The target is an ArsR/SmtB family transcription factor from Halobacteria.

Target sequence: MDPDPQSVVESIDSEDAREILALASREPMSVDEFEAEVGVSLATVYRRTDELTGQGFLEERTEVADDGDHYSSYETSLHRITFTVEDGEFRVDVEVRRDDDKFARLWRSLGGSS

Starting minibinder: SEIETTITHIKELIGFAKEFEIKIEITEKDEKRVEALLEKHKEEGDKENEKDTAEHLEKVRRRKAKLKTDLAGARMLIPQQKAKLYNLLNQ

The predicted pose of the binder on its target:
Amino acid sequence: MDPDPQSVVESIDSEDAREILALASREPMSVDEFEAEVGVSLATVYRRTDELTGQGFLEERTEVADDGDHYSSYETSLHRITFTVEDGEFRVDVEVRRDDDKFARLWRSLGGSS
Amino acid sequence: SEIETTITHIKELIGFAKEFEIKIEITEKDEKRVEALLEKHKEEGDKENEKDTAEHLEKVRRRKAKLKTDLAGARMLIPQQKAKLYNLLNQ
């Protein structure tokens, strides 16, 4: 995917978004853990994690707590963003860890009929 | 083999259906938490956060709907693939 430079810049524009990516690169973290570690409101954490997941920079994982309850954690899939300015061109290259729509591919391969 | 491929697809679809069920559960919990945040912003008169939280709540609801659609798709394909497997085993 050849991402739009403006969209990439906007997704990491805020300091809290960048801190979320850095923290979640070390280990998966929940929204409550982000709230505690980043020190921004839970509403902000929800918005940032949704934005970053939509960009493909965070991967949502499903976790099971000790009491059997399910919750989401997020792990950074973004590895590298490279901005290049050469010969009148400004471009961005993004390296991420995975492709996350395996069900859509399976659905299409099976015809999606019925 | 076509038999082995069909078995693999059935296992994958069952796994996806379970994944979607769990994600719907989590998303419903997130929806309730975001709804509570929206009410708090309204009570405090925080118009800017109210607008942002309401917009985000709409996105959460769209994600829930997509998960439900994907779950229905997986549940529809499983019996179709099981019927295919039965026919392959009886040829």
């Amino acid at each position: 995917m050849d991402p739009d430079p403006q969209s990439v810049v906007e997704s990491i524009d805020s300091e809290d978004a960048r801190e979320i990516l850095a923290l979640a690169s070390r280990e998966p973290m929940s929204v409550d853990e982000f709230e505690a570690e980043v020190g921004v409101s839970l509403a902000t954490v929800y918005r940032r994690t949704d934005e970053l997941t939509g960009q493909g920079f965070l991967e949502e994982r499903t976790e099971v707590a000790d009491d059997g309850d399910h919750y989401s954690s997020y792990e950074t899939s973004l590895h590298r963003i490279t901005f290049t300015v050469e010969d009148g061109e400004f471009r961005v290259d993004v390296e991420v860890r995975r492709d996350d729509d395996k069900f859509a591919r399976l659905w299409r391969s099976l015809g999606g009929s019925s | 083999s076509e038999i082995e491929t069909t078995i693999t697809h059935i296992k994958e679809l069952i796994g996806f259906a379970k994944e979607f069920e769990i994600k719907i559960e989590i998303t419903e919990k997130d929806e309730k938490r975001v709804e509570a945040l929206l009410e708090k912003h309204k009570e405090e008169g925080d118009k800017e956060n109210e607008k942002d939280t309401a917009e985000h709540l709409e996105k959460v609801r769209r994600r829930k709907a997509k998960l439900k659609t994907d779950l229905a798709g997986a549940r529809m394909l499983i019996p179709q693939q099981k019927a295919k497997l039965y026919n392959l085993l009886n040829q």

All structures and binding outcomes here come from computed models of the complex, not from measurements.

Round 1. What does E12D+F16M do to the starting binder?

Result: It is predicted to impair binding. The binder's F16 lay against the target's K102, F103 and L106, while E12 only grazed L106; the variant cannot be placed reliably. Losing the aromatic ring is the likelier cause, though neither mutation is tested alone.

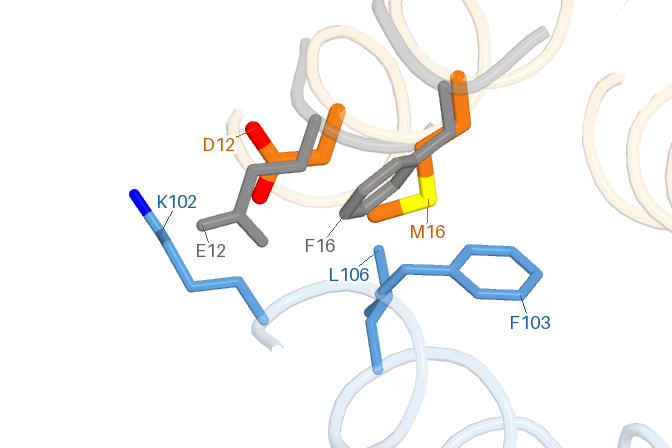
E12D+F16M near the target's K102, F103 and L106, with old side chains in gray, new ones in orange and target residues in blue. Throughout, dashed lines are the polar contacts of just the one model drawn; the discussion ignores those that don't recur across predictions.

Round 2. How does L37F+D52H, one mutation on each helix, fare?

Result: Predicted binding is essentially unchanged, and the starting design remains the current lead. F37 keeps leucine's contacts with the target's L42 and Y46 and adds A43, while H52 meets the target's R47 as aspartate did. The binder's R33 trades its salt bridge with target D32 for a hydrogen bond to target Y46, which loses touch with binder V34. Gains and losses may cancel.

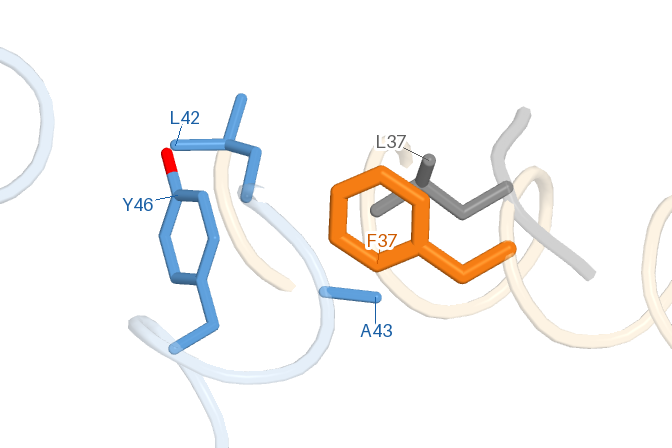
L37F beside the target's L42, A43 and Y46.

Round 3. What about F20W+D30E, both on helix 1?

Result: The pair is predicted to be harmless but no help, and is not kept. W20 rests on the target's F103 as phenylalanine did. D30 skimmed the target's Y46, whereas E30 sits near the like-charged target E60. The binder's D70, A74 and M76 lose their contacts with the target's F103 or W107, at no evident net cost.

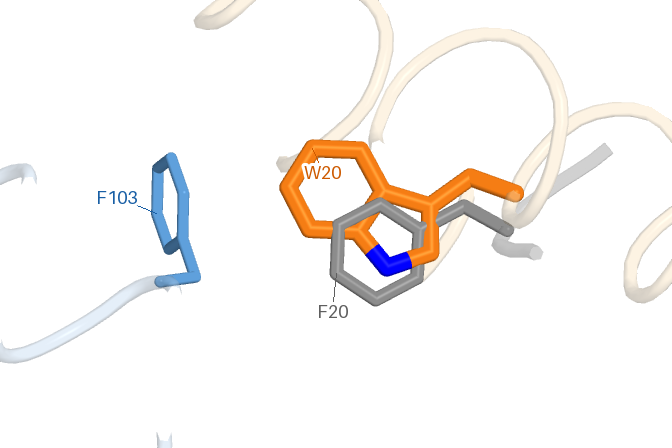
F20W beside the target's F103.

Round 4. Where does D30F+A74T rank?

Result: It ranks far lower than the current lead. D30 had only brushed the target's Y46, and A74 sat against the target's F103; now no dependable binding arrangement emerges. Either larger side chain might crowd the interface, and threonine also suits a helix less well than alanine.

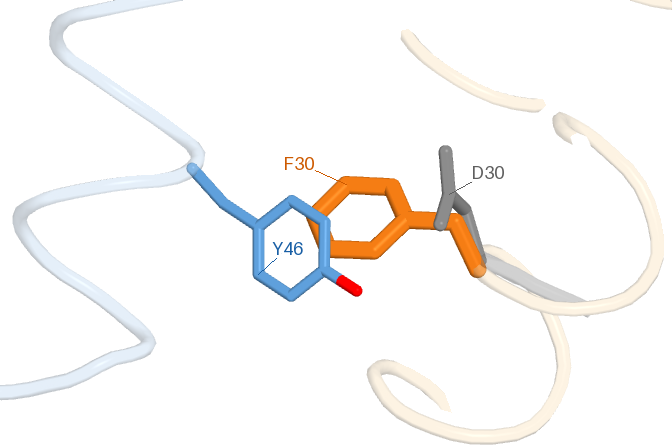
D30F near the target's Y46, with the variant laid onto the earlier design's pose.

Round 5. What follows from I26L+Q81M?

Result: Predicted binding is reduced. L26 still touches the target's H70 and Y71, and M81 still touches its L110, so the direct contacts do not explain the drop. Further along helix 1, the binder's R33 switches from target D32 to Y46, while V34 and L37 let go of target Y46 and L42 respectively, perhaps reflecting a shifted helix.

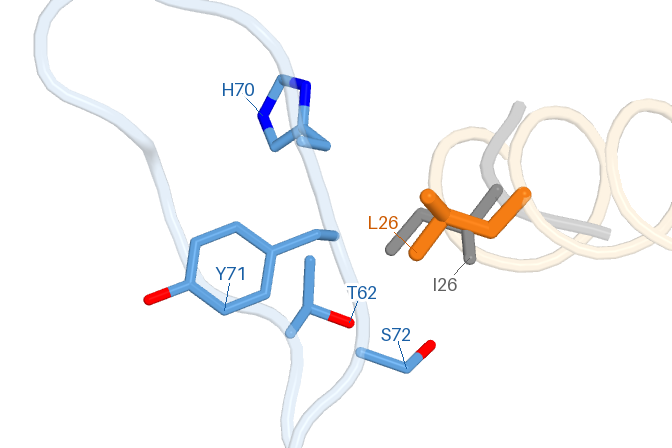
I26L among the target's T62, H70, Y71 and S72.

Round 6. How does the design respond to K29M+Q80R?

Result: It ranks worse. The binder's K29 formed a salt bridge with the target's D69 and a hydrogen bond to the backbone of its H70, whereas Q80 had no consistent partner. The variant's placement is uncertain, but methionine cannot replace lysine's charged tip, which plausibly explains the loss.

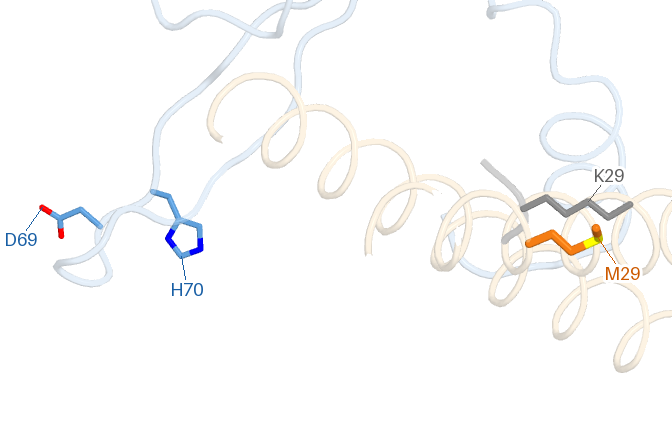
K29M beside the target's D69 and H70.

Round 7. What happens with the smaller side chains of L37A+A74G?

Result: The pair is predicted to impair binding severely. L37 covered the target's L42 and Y46, and A74 met its F103; the model no longer settles on a clear complex. Both mutations remove nonpolar surface, and glycine tends to loosen a helix, so either could be responsible.

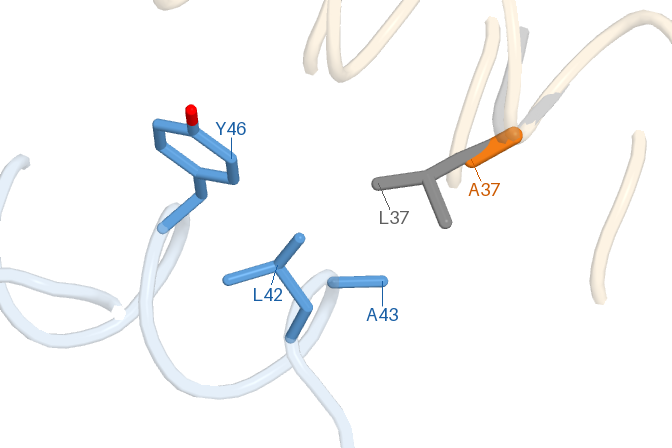
L37A by the target's L42, A43 and Y46, with the variant superimposed on the earlier design's pose.

Round 8. How does E12G+I26Y compare with the current lead?

Result: It ranks much worse. E12 lay at the fringe of the target's L106, I26 nestled against its H70 and Y71, and the variant has no trustworthy position. Tyrosine may be too bulky here, or glycine may destabilize helix 1.

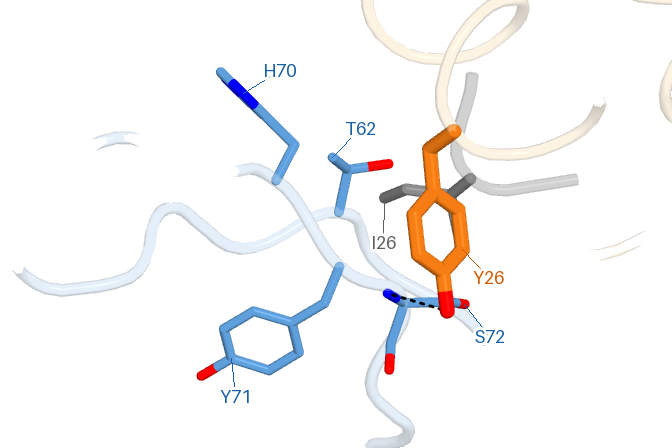
I26Y among the target's T62, H70, Y71 and S72.

Round 9. What does N49D+G73K, both on helix 2, bring?

Result: Predicted binding is greatly improved, and this variant becomes the current lead. G73 scarcely reached the target's F103 and W107, but K73 lies against both, probably because lysine's long hydrocarbon stem suits aromatic rings. N49 had no lasting contact, whereas D49 meets the target's A43, as the binder's D52 now does too. Either mutation, or both, may supply the gain.

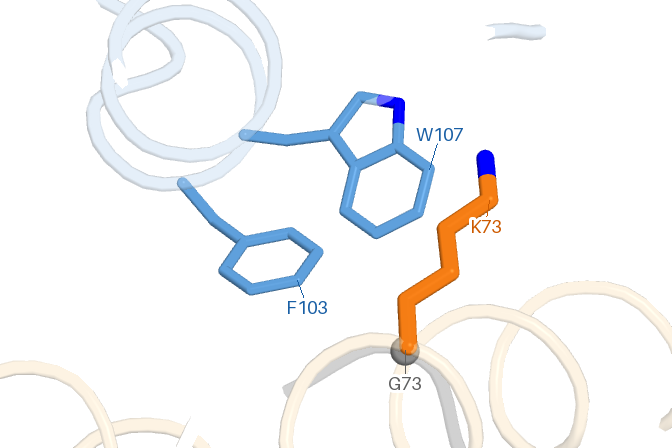
G73K beside the target's F103 and W107.

Round 10. With those mutations in place, what does F16Y+I22S do?

Result: It is predicted to be very harmful. F16 sat among the target's K102, F103 and L106, and I22 leaned on its H70; the new contacts cannot be modelled with confidence. Both mutations put a hydroxyl where a nonpolar group met the target, and burying one without a partner may be costly.

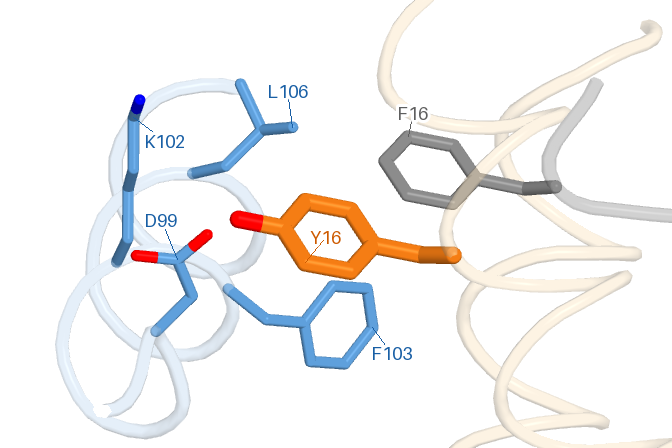
F16Y near the target's D99, K102, F103 and L106.

Round 11. Where does E12A+R33S leave the design?

Result: It ranks far lower. S33 makes no stable contact, so the salt bridge to the target's D32 is gone, while A12 stays peripheral. Nearby, the binder's H9 and L13 leave target L106, L13 moves onto W107 and L110, and binder F16 exchanges target K102 for W107. Round 2 lost the same bridge harmlessly, but there arginine found another partner. Having none may matter here, as may the rearranged packing.

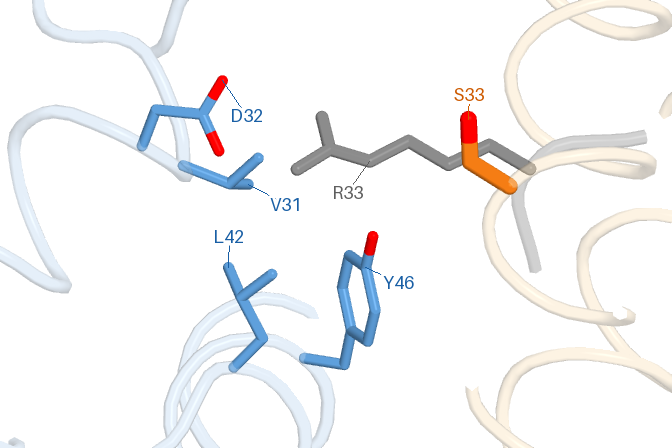
R33S near the target's V31, D32, L42 and Y46.

Round 12. What is the effect of D52Q+K59Y?

Result: Predicted binding is sharply reduced. In the current lead, D52 touches the target's A43 and forms a salt bridge with its R47; neutral Q52 merely rests against R47. Y59 contacts the target's D50 as lysine did, but without a complementary charge, and the binder's L37 slips off target L42. Poorer charge pairing is a reasonable inference. D52H may have been tolerated in round 2 because the starting design had no such bridge to lose.

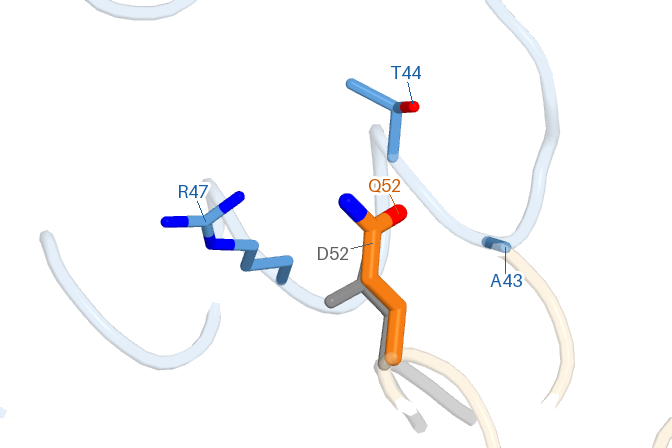
D52Q beside the target's A43, T44 and R47.

Round 13. How does T53V+K59N in the binder turn out?

Result: It is predicted to improve binding and is carried forward into the current lead. Valine, shaped like threonine but nonpolar, settles against the target's A43, which threonine only grazed. N59 turns lysine's simple contact with the target's D50 into a hydrogen bond, and the binder's R63 now reaches target E60. Each could contribute, and their shares cannot be separated.

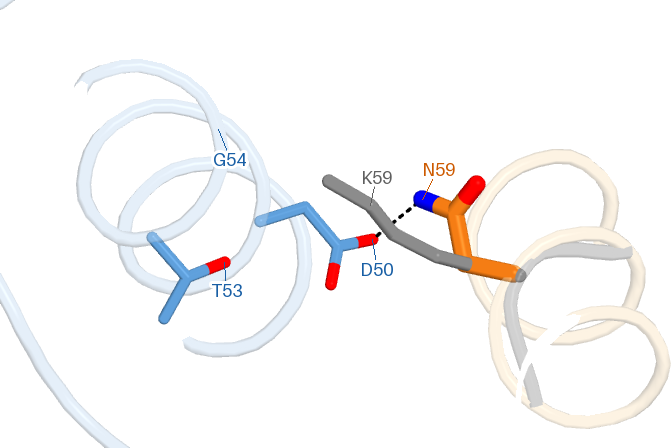
K59N near the target's own D50, T53 and G54.

Round 14. What comes of adding H56M+A74L?

Result: The variant ranks much lower. H56 lay against the target's Y46 and hydrogen-bonded to its D50; M56 touches Y46 and R47 but loses that bond. The larger L74 reaches the target's W107 as well as F103. Among other shifts, the binder's L37 leaves target Y46, and its E25 approaches the like-charged target D69. The added nonpolar contacts apparently cannot make up for the lost bond or the altered fit.

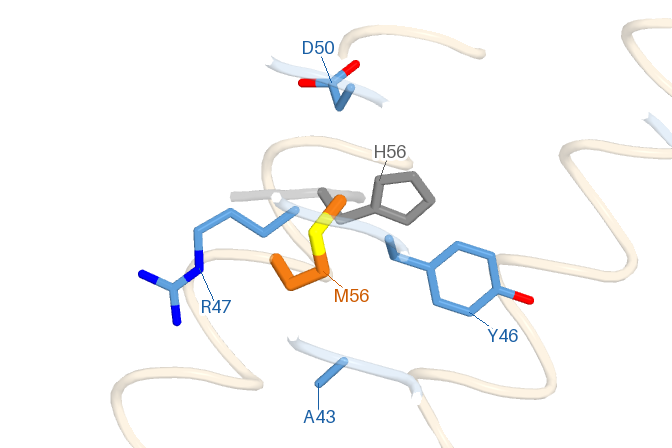
H56M among the target's A43, Y46, R47 and D50.

Round 15. How does D49E+E55L affect the ranking?

Result: The design ranks about the same, so the current lead stands. E49 meets the target's A43 just as aspartate did, and L55, like the glutamate before it, hardly reaches the target's D50. Both positions seem to allow some variation.

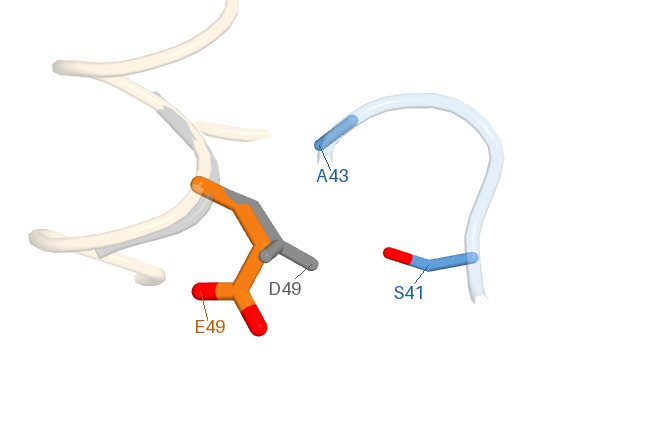
D49E beside the target's S41 and A43.

Round 16. What happens with V34Y+H56N?

Result: This pair is predicted to impair binding greatly. Both original residues touched the target's Y46, with H56 also bonding to its D50, and the variant finds no convincing position. Tyrosine may overfill valine's space, or asparagine may be unable to match histidine's ring and reach.

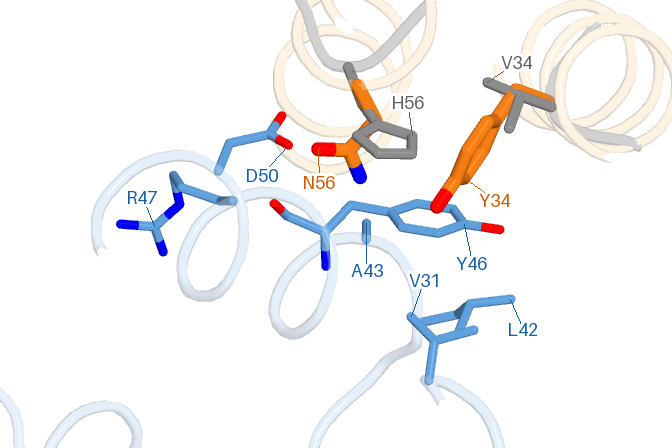
V34Y+H56N near the target's V31, L42, A43, Y46, R47 and D50, with the variant laid onto the earlier design's pose.

The best design overall carries N49D+G73K from round 9 and T53V+K59N from round 13. It ranks far higher than the start, and its interface is predicted with confidence.

Final sequence: SEIETTITHIKELIGFAKEFEIKIEITEKDEKRVEALLEKHKEEGDKEDEKDVAEHLENVRRRKAKLKTDLAKARMLIPQQKAKLYNLLNQ

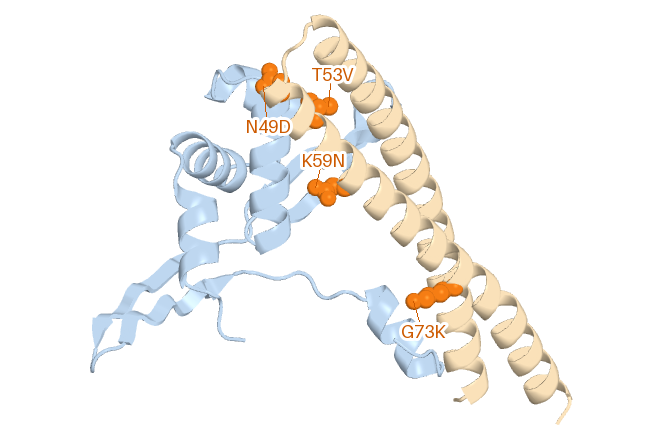
The whole final complex, with the target in pale blue, the binder in pale orange and side chains that differ from the start as orange spheres.

The predictions favor a binder that covers the target's hydrophobic F103, L106, W107 and L110 with rings and hydrocarbon. The binder's H9, L13, F16, F20, M76 and L77 supply these, together with a long side chain at 73 and a small alanine at 74. They also favor the binder's I22 and I26 against target H70, and its nonpolar V34, L37 and V53 over the patch formed by target L42, A43 and Y46.

Around these patches, the models favor matched polar partners: binder K29, R33 and R63 for target D69, D32 and E60 respectively, binder D52 for target R47, and the hydrogen-bonding H56 and N59 for target D50. Binder positions 20 and 37 appear to accept larger aromatic side chains, and 49 and 55 also show some latitude.

The predictions argue against removing established charge pairs, putting glycine into the helices, adding hydroxyls at binder positions 16 and 22, placing bulky rings at 26, 30 or 34, and replacing H56 or A74. Because the mutations all came in pairs, each preference at a single position remains an inference.